# Designing a minibinder against a replicative DNA helicase

The target is the replicative DNA helicase of Frischella perrara, possibly a single domain of it.

Target sequence: MSKSIHSTEVEQAIIGSILINNELIDNTVDLTDDDFYLTQHKIIFSAILNLVNNSKNADIITVLEALTDAQLKSCGGIAYIAELTKIPSTLNFQHYFSILRNYTKARKINTIINYSLKELSNLVFIDVNSSDQLDAKIETDLLNFITNFMKK

Starting binder sequence: DDILELMLEMIDSADEIFQEIAARIEEAIEAVEEEEETEESEERERQLRADLAIVNYSIEDLESMREGVEEDLEEEEEEEDD

Backbone model:
């Protein structure tokens, strides 16, 4: 069974906390939409970040006004954004941020490993020896790695 | 933390695969070195050595990533012991 390299709950907690208190963004080091795995969270956070960077207040209403109709539909609409603000206590914000950053690092490591495996699978040596028993072992190990770590 | 341990699992699993590939390429190089030296066998050896360099670079990347994750894990354990 593959292991997840994101946490929906942690992502929701971060976004909801920032919607309640925009100053929490200042407590982060370069938080960007790349720190969010789920597309709906990327859309919502990008709107929040744009508002804050332009010295505007980011709340449910201003975020809704900043999103296009297509973006709003993609992120689950006003109901989803409102539910994010109902998530408990910002007292653990730094802990949730640390967890979020570890997931970002895990995704980056997984991406680098996937790229390396793809490059190695295209090597002439592997292609030429595809019927060898050693090649079969390598293929099995690649399939096991994909099953365990490379699902998106 | 479970996330850091997951990172180590990914790195170690990939390292095993890369080491197997490197060993296979090294065996192919040894076999080519025992062949009669021709323009074809020398070209094949050059390609195998280029492939081995790519694999060894990837192994070095994994080692670097592993060191970084191990440092982060040690820092978390120190904080939890407080």
């Amino acid at each position: 069974m593959s292991k997840s390299i994101h946490s929906t709950e942690v992502e929701q907690a971060i976004i909801g906390s920032i919607l309640i208190n925009n100053e929490l963004i200042d407590n982060t080091v370069d938080l960007t939409d790349d720190d969010f795995y789920l597309t709906q969270h990327k859309i919502i956070f990008s709107a929040i970040l744009n508002l804050v960077n332009n010295s505007k207040n980011a709340d449910i209403i201003t975020v809704l006004e900043a999103l296009t109709d297509a973006q709003l539909k993609s992120c689950g609409g006003i109901a989803y954004i409102a539910e994010l603000t109902k998530i408990p206590s910002t007292l653990n914000f730094q802990h949730y941020f640390s967890i979020l950053r570890n997931y970002t690092k895990a995704r980056k490591i997984n991406t680098i490993i996937n790229y390396s495996l793809k490059e190695l699978s295209n090597l002439v040596f592997i292609d030429v020896n595809s019927s060898d028993q050693l090649d079969a072992k390598i293929e099995t190990d690649l399939l096991n790695f994909i099953t365990n770590f490379m699902k998106k | 933390d479970d996330i850091l341990e997951l990172m180590l699992e990914m790195i170690d699993s990939a390292d095993e695969i890369f080491q197997e590939i490197a060993a296979r390429i090294e065996e192919a190089i040894e076999a080519v070195e025992e062949e009669e030296e021709t323009e074809e066998s020398e070209e094949r050896e050059r390609q195998l050595r280029a492939d081995l360099a790519i694999v060894n670079y990837s192994i070095e990347d994994l080692e670097s990533m592993r060191e970084g994750v191990e440092e982060d894990l040690e820092e978390e354990e120190e904080e939890e012991d407080d």

Every structure and outcome here is a computed prediction, and none rests on a binding measurement.

## Trial 1

Problem: How do I17Q and I25V, in binder helix 1, affect the starting design?

Solution: The pair is predicted to be tolerated, and the start remains the running best. Binder Ile17 lies against the target's Leu142 and Phe145, whereas polar glutamine finds no lasting partner. Position 25 loses only a faint contact with target Leu123. The contacts do not explain why losing hydrophobic packing costs so little.

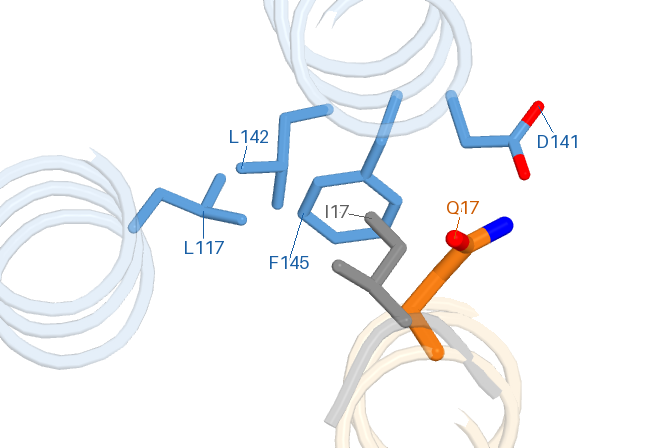
Binder mutation I17Q near target Leu117, Asp141, Leu142 and Phe145, with the old side chain gray, the new one orange and target residues blue. Throughout, dashed lines are the polar contacts of just the one model drawn; only those that persist from model to model count as bonds in the text.

## Trial 2

Problem: What follows from L6M in binder helix 1 and M65L in helix 2?

Solution: The variant scores level with the running best and is not kept. Binder position 6 trades packing against target Lys3 for a light touch on Ile5 and Ala106. Leu65 covers the target's Ile109 and Ile112 just as methionine does, suggesting that either hydrophobic side chain suits this patch.

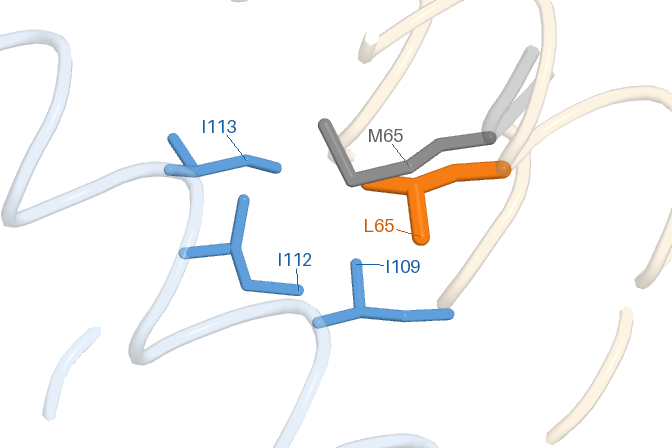
Binder mutation M65L beside target Ile109, Ile112 and Ile113.

## Trial 3

Problem: How does the binder fare with I3F, L4Q and M10N in helix 1?

Solution: It scores below the running best, so the set is dropped. Binder Phe3 retains isoleucine's contacts with target Ile99, Asn102 and Tyr103, and position 4 still only grazes Asn102. Binder Asn10 keeps methionine's contact with target Phe149 and hydrogen-bonds to Lys152, but leaves Ala106 and Asn110. Lost packing may contribute, though no mutation is isolated.

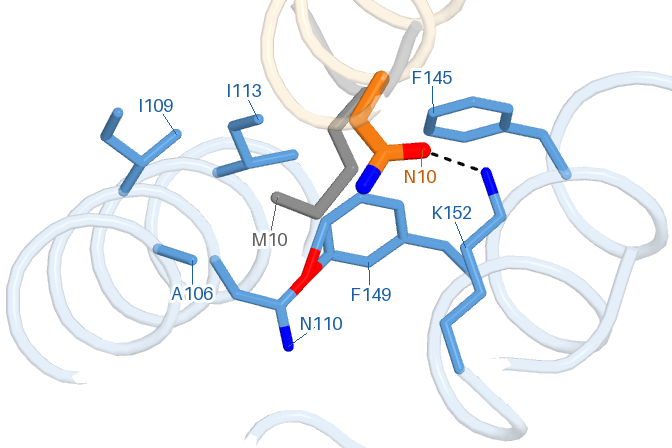
Binder mutation M10N with target residues including Ala106, Asn110, Phe149 and Lys152.

## Trial 4

Problem: What happens when binder helix 1 receives M7I, I17E and E20S?

Solution: The combination is predicted to be severely damaging and is discarded. No reliable binding mode emerges, so the new contacts are unknown. In the running best, binder Met7 rests on target Asn102, Lys105, Ala106 and Ile109. E20S removes a negative charge near target Asp141, but I17E puts one beside hydrophobic Leu142 and Phe145, a possible source of trouble.

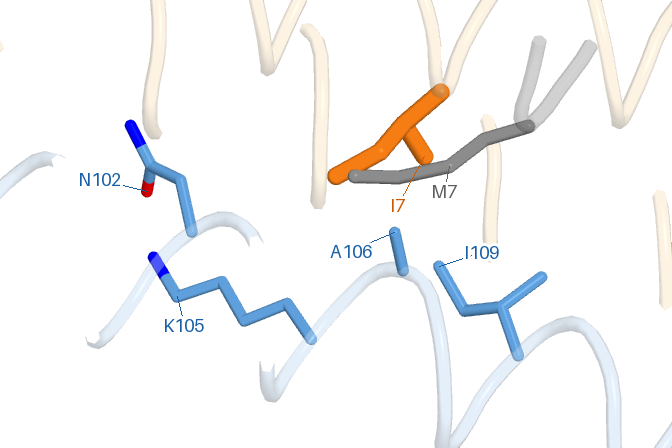
Binder mutation M7I near target Asn102, Lys105, Ala106 and Ile109.

## Trial 5

Problem: What do L4A and F18K do in binder helix 1?

Solution: Together they score far below the running best and are not retained. The variant cannot be placed confidently on the target. Binder Leu4 has little contact to lose, whereas Phe18 lies across target Ser116, Leu117 and Leu120. Burying a charge among leucines is costly, making F18K the likelier cause, although it is not tested alone.

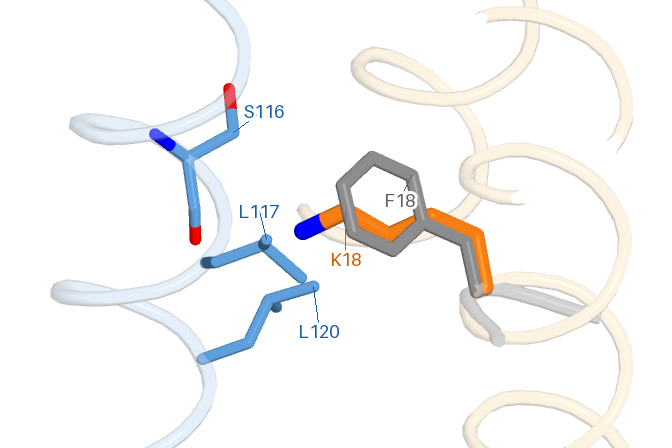
Binder mutation F18K, laid onto the earlier design's pose, with target Ser116, Leu117 and Leu120.

## Trial 6

Problem: How does the complex respond to D51E and D72A in binder helix 2?

Solution: The pair is predicted to destabilize the complex and is left behind. Binder Glu51 meets target Leu123 as aspartate does, but Ala72 cannot form Asp72's salt bridge with target Lys105. That loss plausibly explains the decline, despite a new hydrogen bond from binder Ser58 to target Ser116.

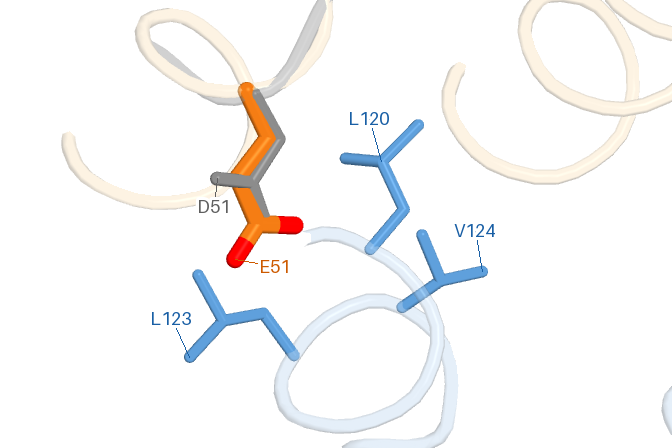
Binder mutation D51E, with the old binder laid onto the new pose, near target Leu120, Leu123 and Val124.

## Trial 7

Problem: What is the effect of M7R and E9D in binder helix 1, with L48M in helix 2?

Solution: The set is predicted to be strongly damaging, and the running best stands. The model finds no dependable arrangement for the complex. Binder Glu9 and Leu48 have no stable target contacts to lose, which directs suspicion to position 7. Arginine there might be repelled by target Lys105, but this remains an inference.

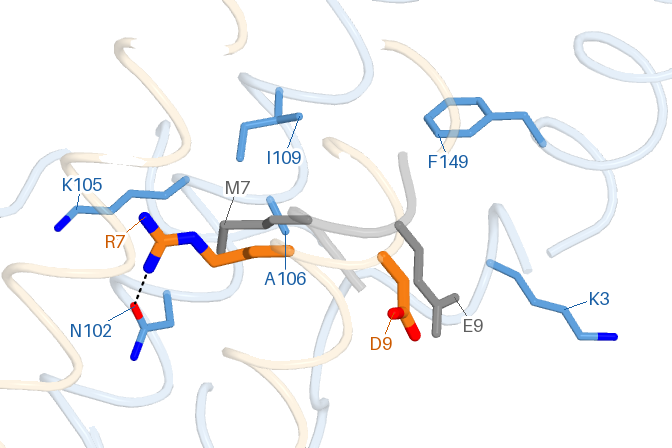
Binder mutations M7R and E9D near target Lys3, Asn102, Lys105, Ala106, Ile109 and Phe149.

## Trial 8

Problem: Where do M7L and E9K, in binder helix 1, leave the design?

Solution: It scores far below the running best, and neither mutation is kept. The binder's placement is again uncertain. Branched leucine may fit poorly where flexible Met7 meets target Ala106 and Ile109, or the charge reversal at binder position 9 may be unfavorable near target Lys3. The trial cannot separate these possibilities.

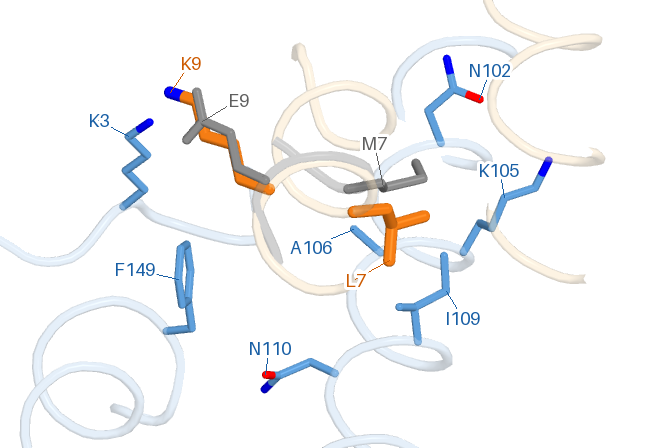
Binder mutations M7L and E9K, laid onto the earlier design's pose, near target Lys3, Lys105, Ala106 and Ile109.

## Trial 9

Problem: What comes of A50G, I54K and S58H in binder helix 2?

Solution: The trio is predicted to be advantageous and becomes the running best. Binder Ser58 only brushes target Ser116, whereas histidine hydrogen-bonds to Ser116 and Glu119 and packs against Ser116 and Leu120. Binder Lys54 preserves isoleucine's contact with target Leu123, and position 50 stays out of contact. A ring offering both polar atoms and packing surface is the likeliest benefit, though the mutations arrive together.

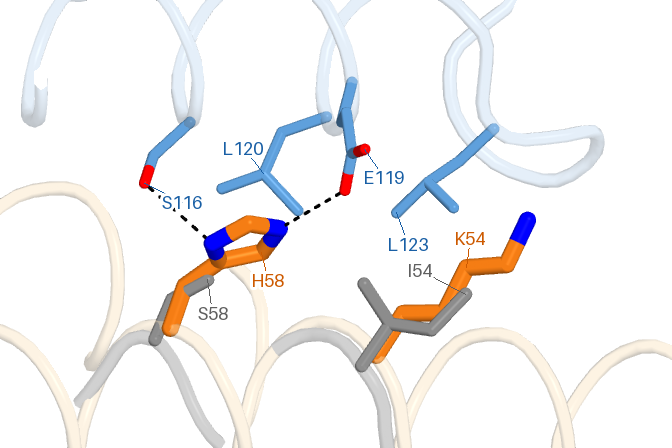
Binder mutations S58H and I54K with target Ser116, Glu119, Leu120 and Leu123.

## Trial 10

Problem: How does the binder respond to M10R in helix 1 and L48V in helix 2?

Solution: The mutations are predicted to be tolerated but are not carried forward. Binder Arg10 gives up methionine's contacts with target Ile109 and Asn110. It instead lies along Phe149 and Lys152 and hydrogen-bonds to the Phe149 backbone, perhaps an even exchange for a long side chain. Binder position 48 remains uninvolved.

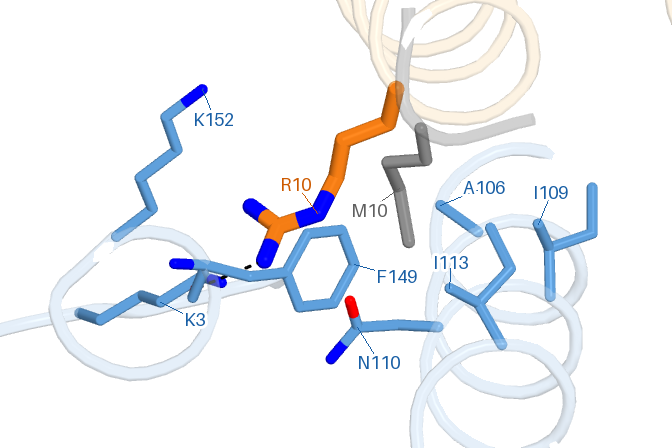
Binder mutation M10R with target residues including Ile109, Asn110, Phe149 and Lys152.

## Trial 11

Problem: What does L62M do on its own in binder helix 2?

Solution: It scores about the same as the running best, which keeps leucine. Either side chain rests on target Ile113, so this site appears to accept hydrophobic residues of similar size.

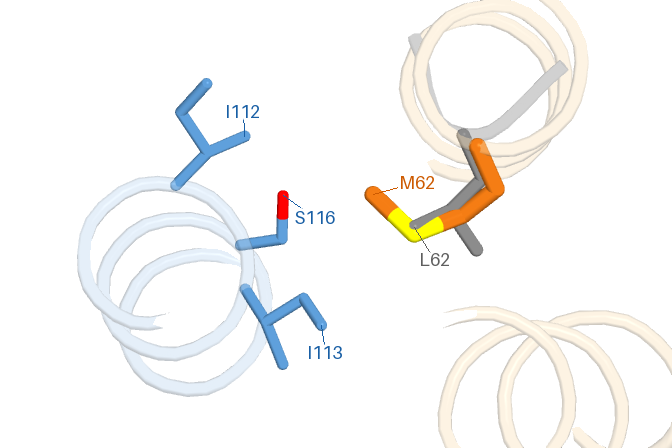
Binder mutation L62M beside target Ile112, Ile113 and Ser116.

## Trial 12

Problem: What is the effect of M7D alone in binder helix 1?

Solution: It is predicted to be tolerated, though Met7 stays in the running best. Binder Asp7 keeps contact with target Ala106 and Ile109 but loses Asn102 and Lys105, while binder Met10 picks up Ala106. Position 7 therefore need not be hydrophobic. A negative charge may suit the vicinity of target Lys105, although no salt bridge appears.

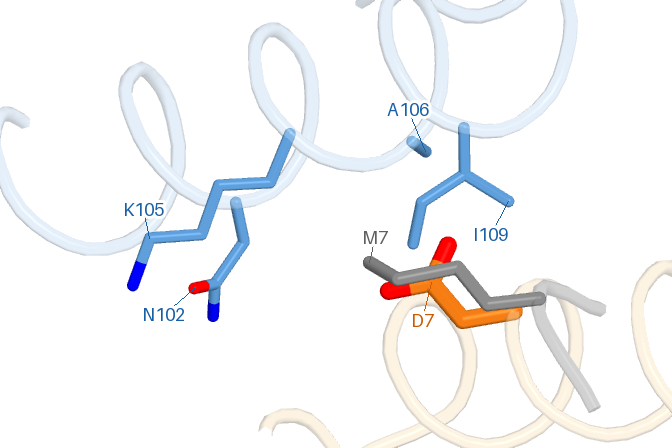
Binder mutation M7D near target Asn102, Lys105, Ala106 and Ile109.

## Trial 13

Problem: How do L4Y and L6M in binder helix 1 affect the complex?

Solution: They are predicted to stabilize the complex, and both enter the running best. Where binder Leu4 merely skims target Asn102, tyrosine packs against it and hydrogen-bonds to Asn102 and Lys105. Binder Met6 extends leucine's contact with target Lys3 to Ser4, Ile5 and Tyr103. L6M brings no gain alongside M65L in trial 2, hinting that tyrosine matters, but the two may cooperate.

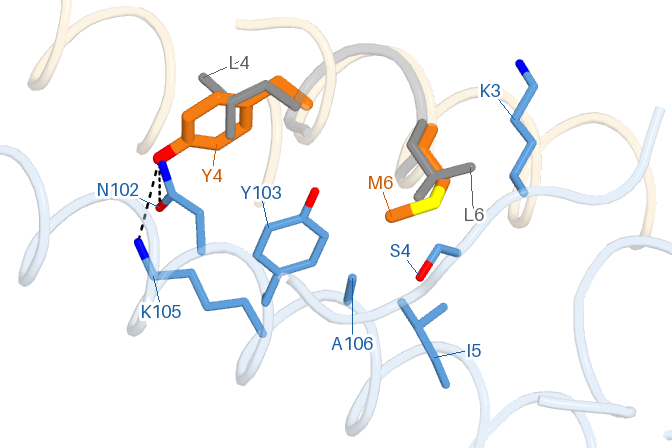
Binder mutations L6M and L4Y with target Lys3, Ser4, Ile5, Asn102, Tyr103 and Lys105.

## Trial 14

Problem: What happens with E20A alone in binder helix 1?

Solution: The variant scores above the running best and replaces it. Binder Glu20 forms a salt bridge with target Lys137 but also sits near negatively charged Asp141. Alanine sheds both interactions and nestles against Lys137 and Ile138, while binder Ala23 and Glu27 gain contact with target Leu134. Relief from repulsion and closer packing seem to outweigh the lost bridge.

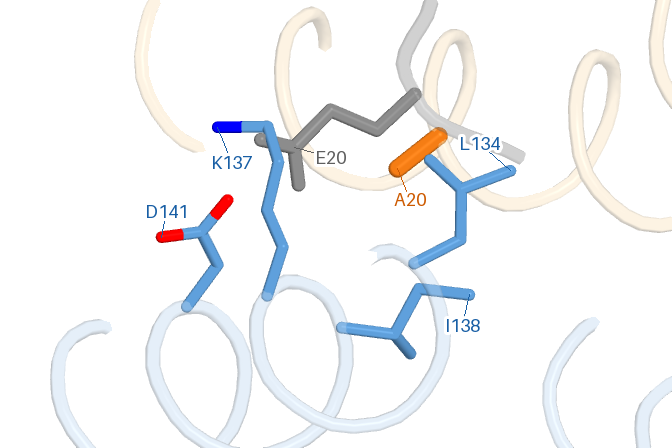
Binder mutation E20A with target Leu134, Lys137, Ile138 and Asp141.

## Trial 15

Problem: What results from M7I and I17Q in binder helix 1, with D61N in helix 2?

Solution: The set is predicted to destabilize the complex greatly and is discarded. Binder Ile7 retains target Ala106 but loses methionine's contacts with Lys105 and Ile109. Binder Gln17 only grazes target Phe145, abandoning isoleucine's packing on Leu117, Asp141 and Leu142. Binder Asn61 adds a faint touch on target Ile112. I17Q is tolerated in trial 1, so M7I or the combined losses may be responsible.

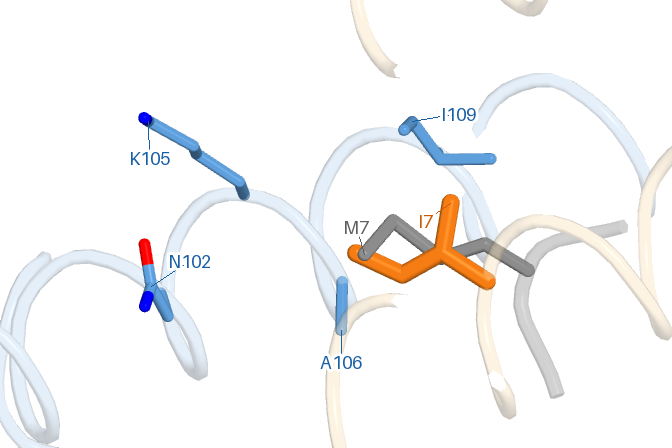
Binder mutation M7I beside target Asn102, Lys105, Ala106 and Ile109.

## Trial 16

Problem: How does I17R fare by itself in binder helix 1?

Solution: It is predicted to be damaging, so Ile17 stays. Arginine gains a salt bridge with target Asp141 but forfeits packing on Leu117, Leu142 and Phe145, and binder Glu9 loses its bridge to target Lys3. Since neutral glutamine is tolerated in trial 1, a bulky charged group beside this hydrophobic patch may matter more than lost packing alone.

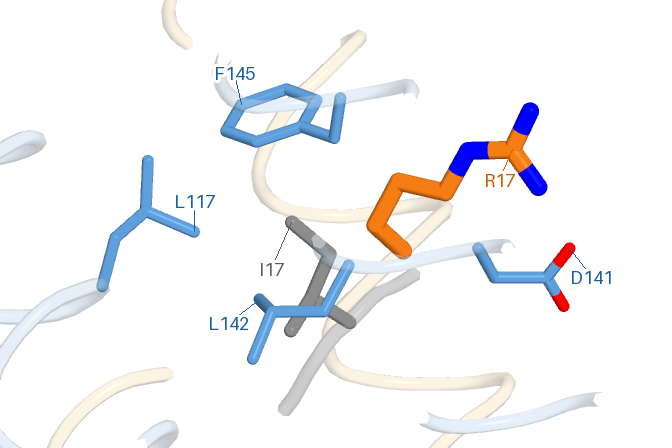
Binder mutation I17R with target Leu117, Asp141, Leu142 and Phe145.

## Trial 17

Problem: What does I3V change in binder helix 1?

Solution: It scores on a par with the running best and is not adopted. Valine, like isoleucine, lies against target Asn102 and Tyr103, so the extra carbon seems dispensable.

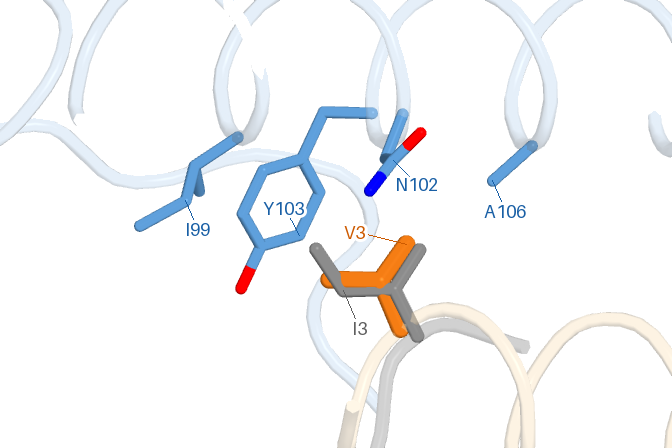
Binder mutation I3V near target Ile99, Asn102, Tyr103 and Ala106.

## The resulting design

The overall best is the design from trial 14, carrying L4Y, L6M, E20A, A50G, I54K and S58H. It scores far above the start, and its interface is predicted with confidence.

Final binder sequence: DDIYEMMLEMIDSADEIFQAIAARIEEAIEAVEEEEETEESEERERQLRGDLAKVNYHIEDLESMREGVEEDLEEEEEEEDD

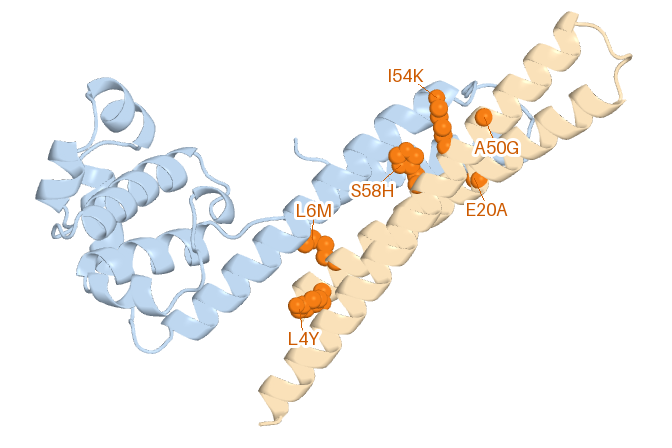
The whole final complex, with the target pale blue, the binder pale orange and side chains that differ from the start as orange spheres.

## What this target wants from a binder

The predictions favor hydrophobic coverage of the target's Ile109, Ile112, Ile113, Leu117, Leu120, Leu142, Phe145 and Phe149. Binder Met7, Met10, Ile11, Ala14, Ile17, Phe18, Ile21, Val55, Leu62 and Met65 provide it. Similar hydrophobic residues are tolerated at binder positions 3, 62 and 65, as are aspartate at 7 and arginine at 10.

Around this core, the favored designs use rings that both pack and hydrogen-bond: binder Tyr4 at target Asn102 and Lys105, and binder His58 at target Ser116 and Glu119. Each arrives with other mutations, Tyr4 alongside Met6, which meets the target's N-terminal loop. The predictions also favor small, uncharged alanine at binder position 20 and, less certainly, keeping binder Asp72 opposite target Lys105.

They argue against glutamate at binder position 20 and arginine at 17, where a salt bridge does not make the residue the better choice. Glutamate at 17, lysine at 18, and isoleucine, leucine or arginine at 7 also look best avoided, although that evidence comes only from combined mutations.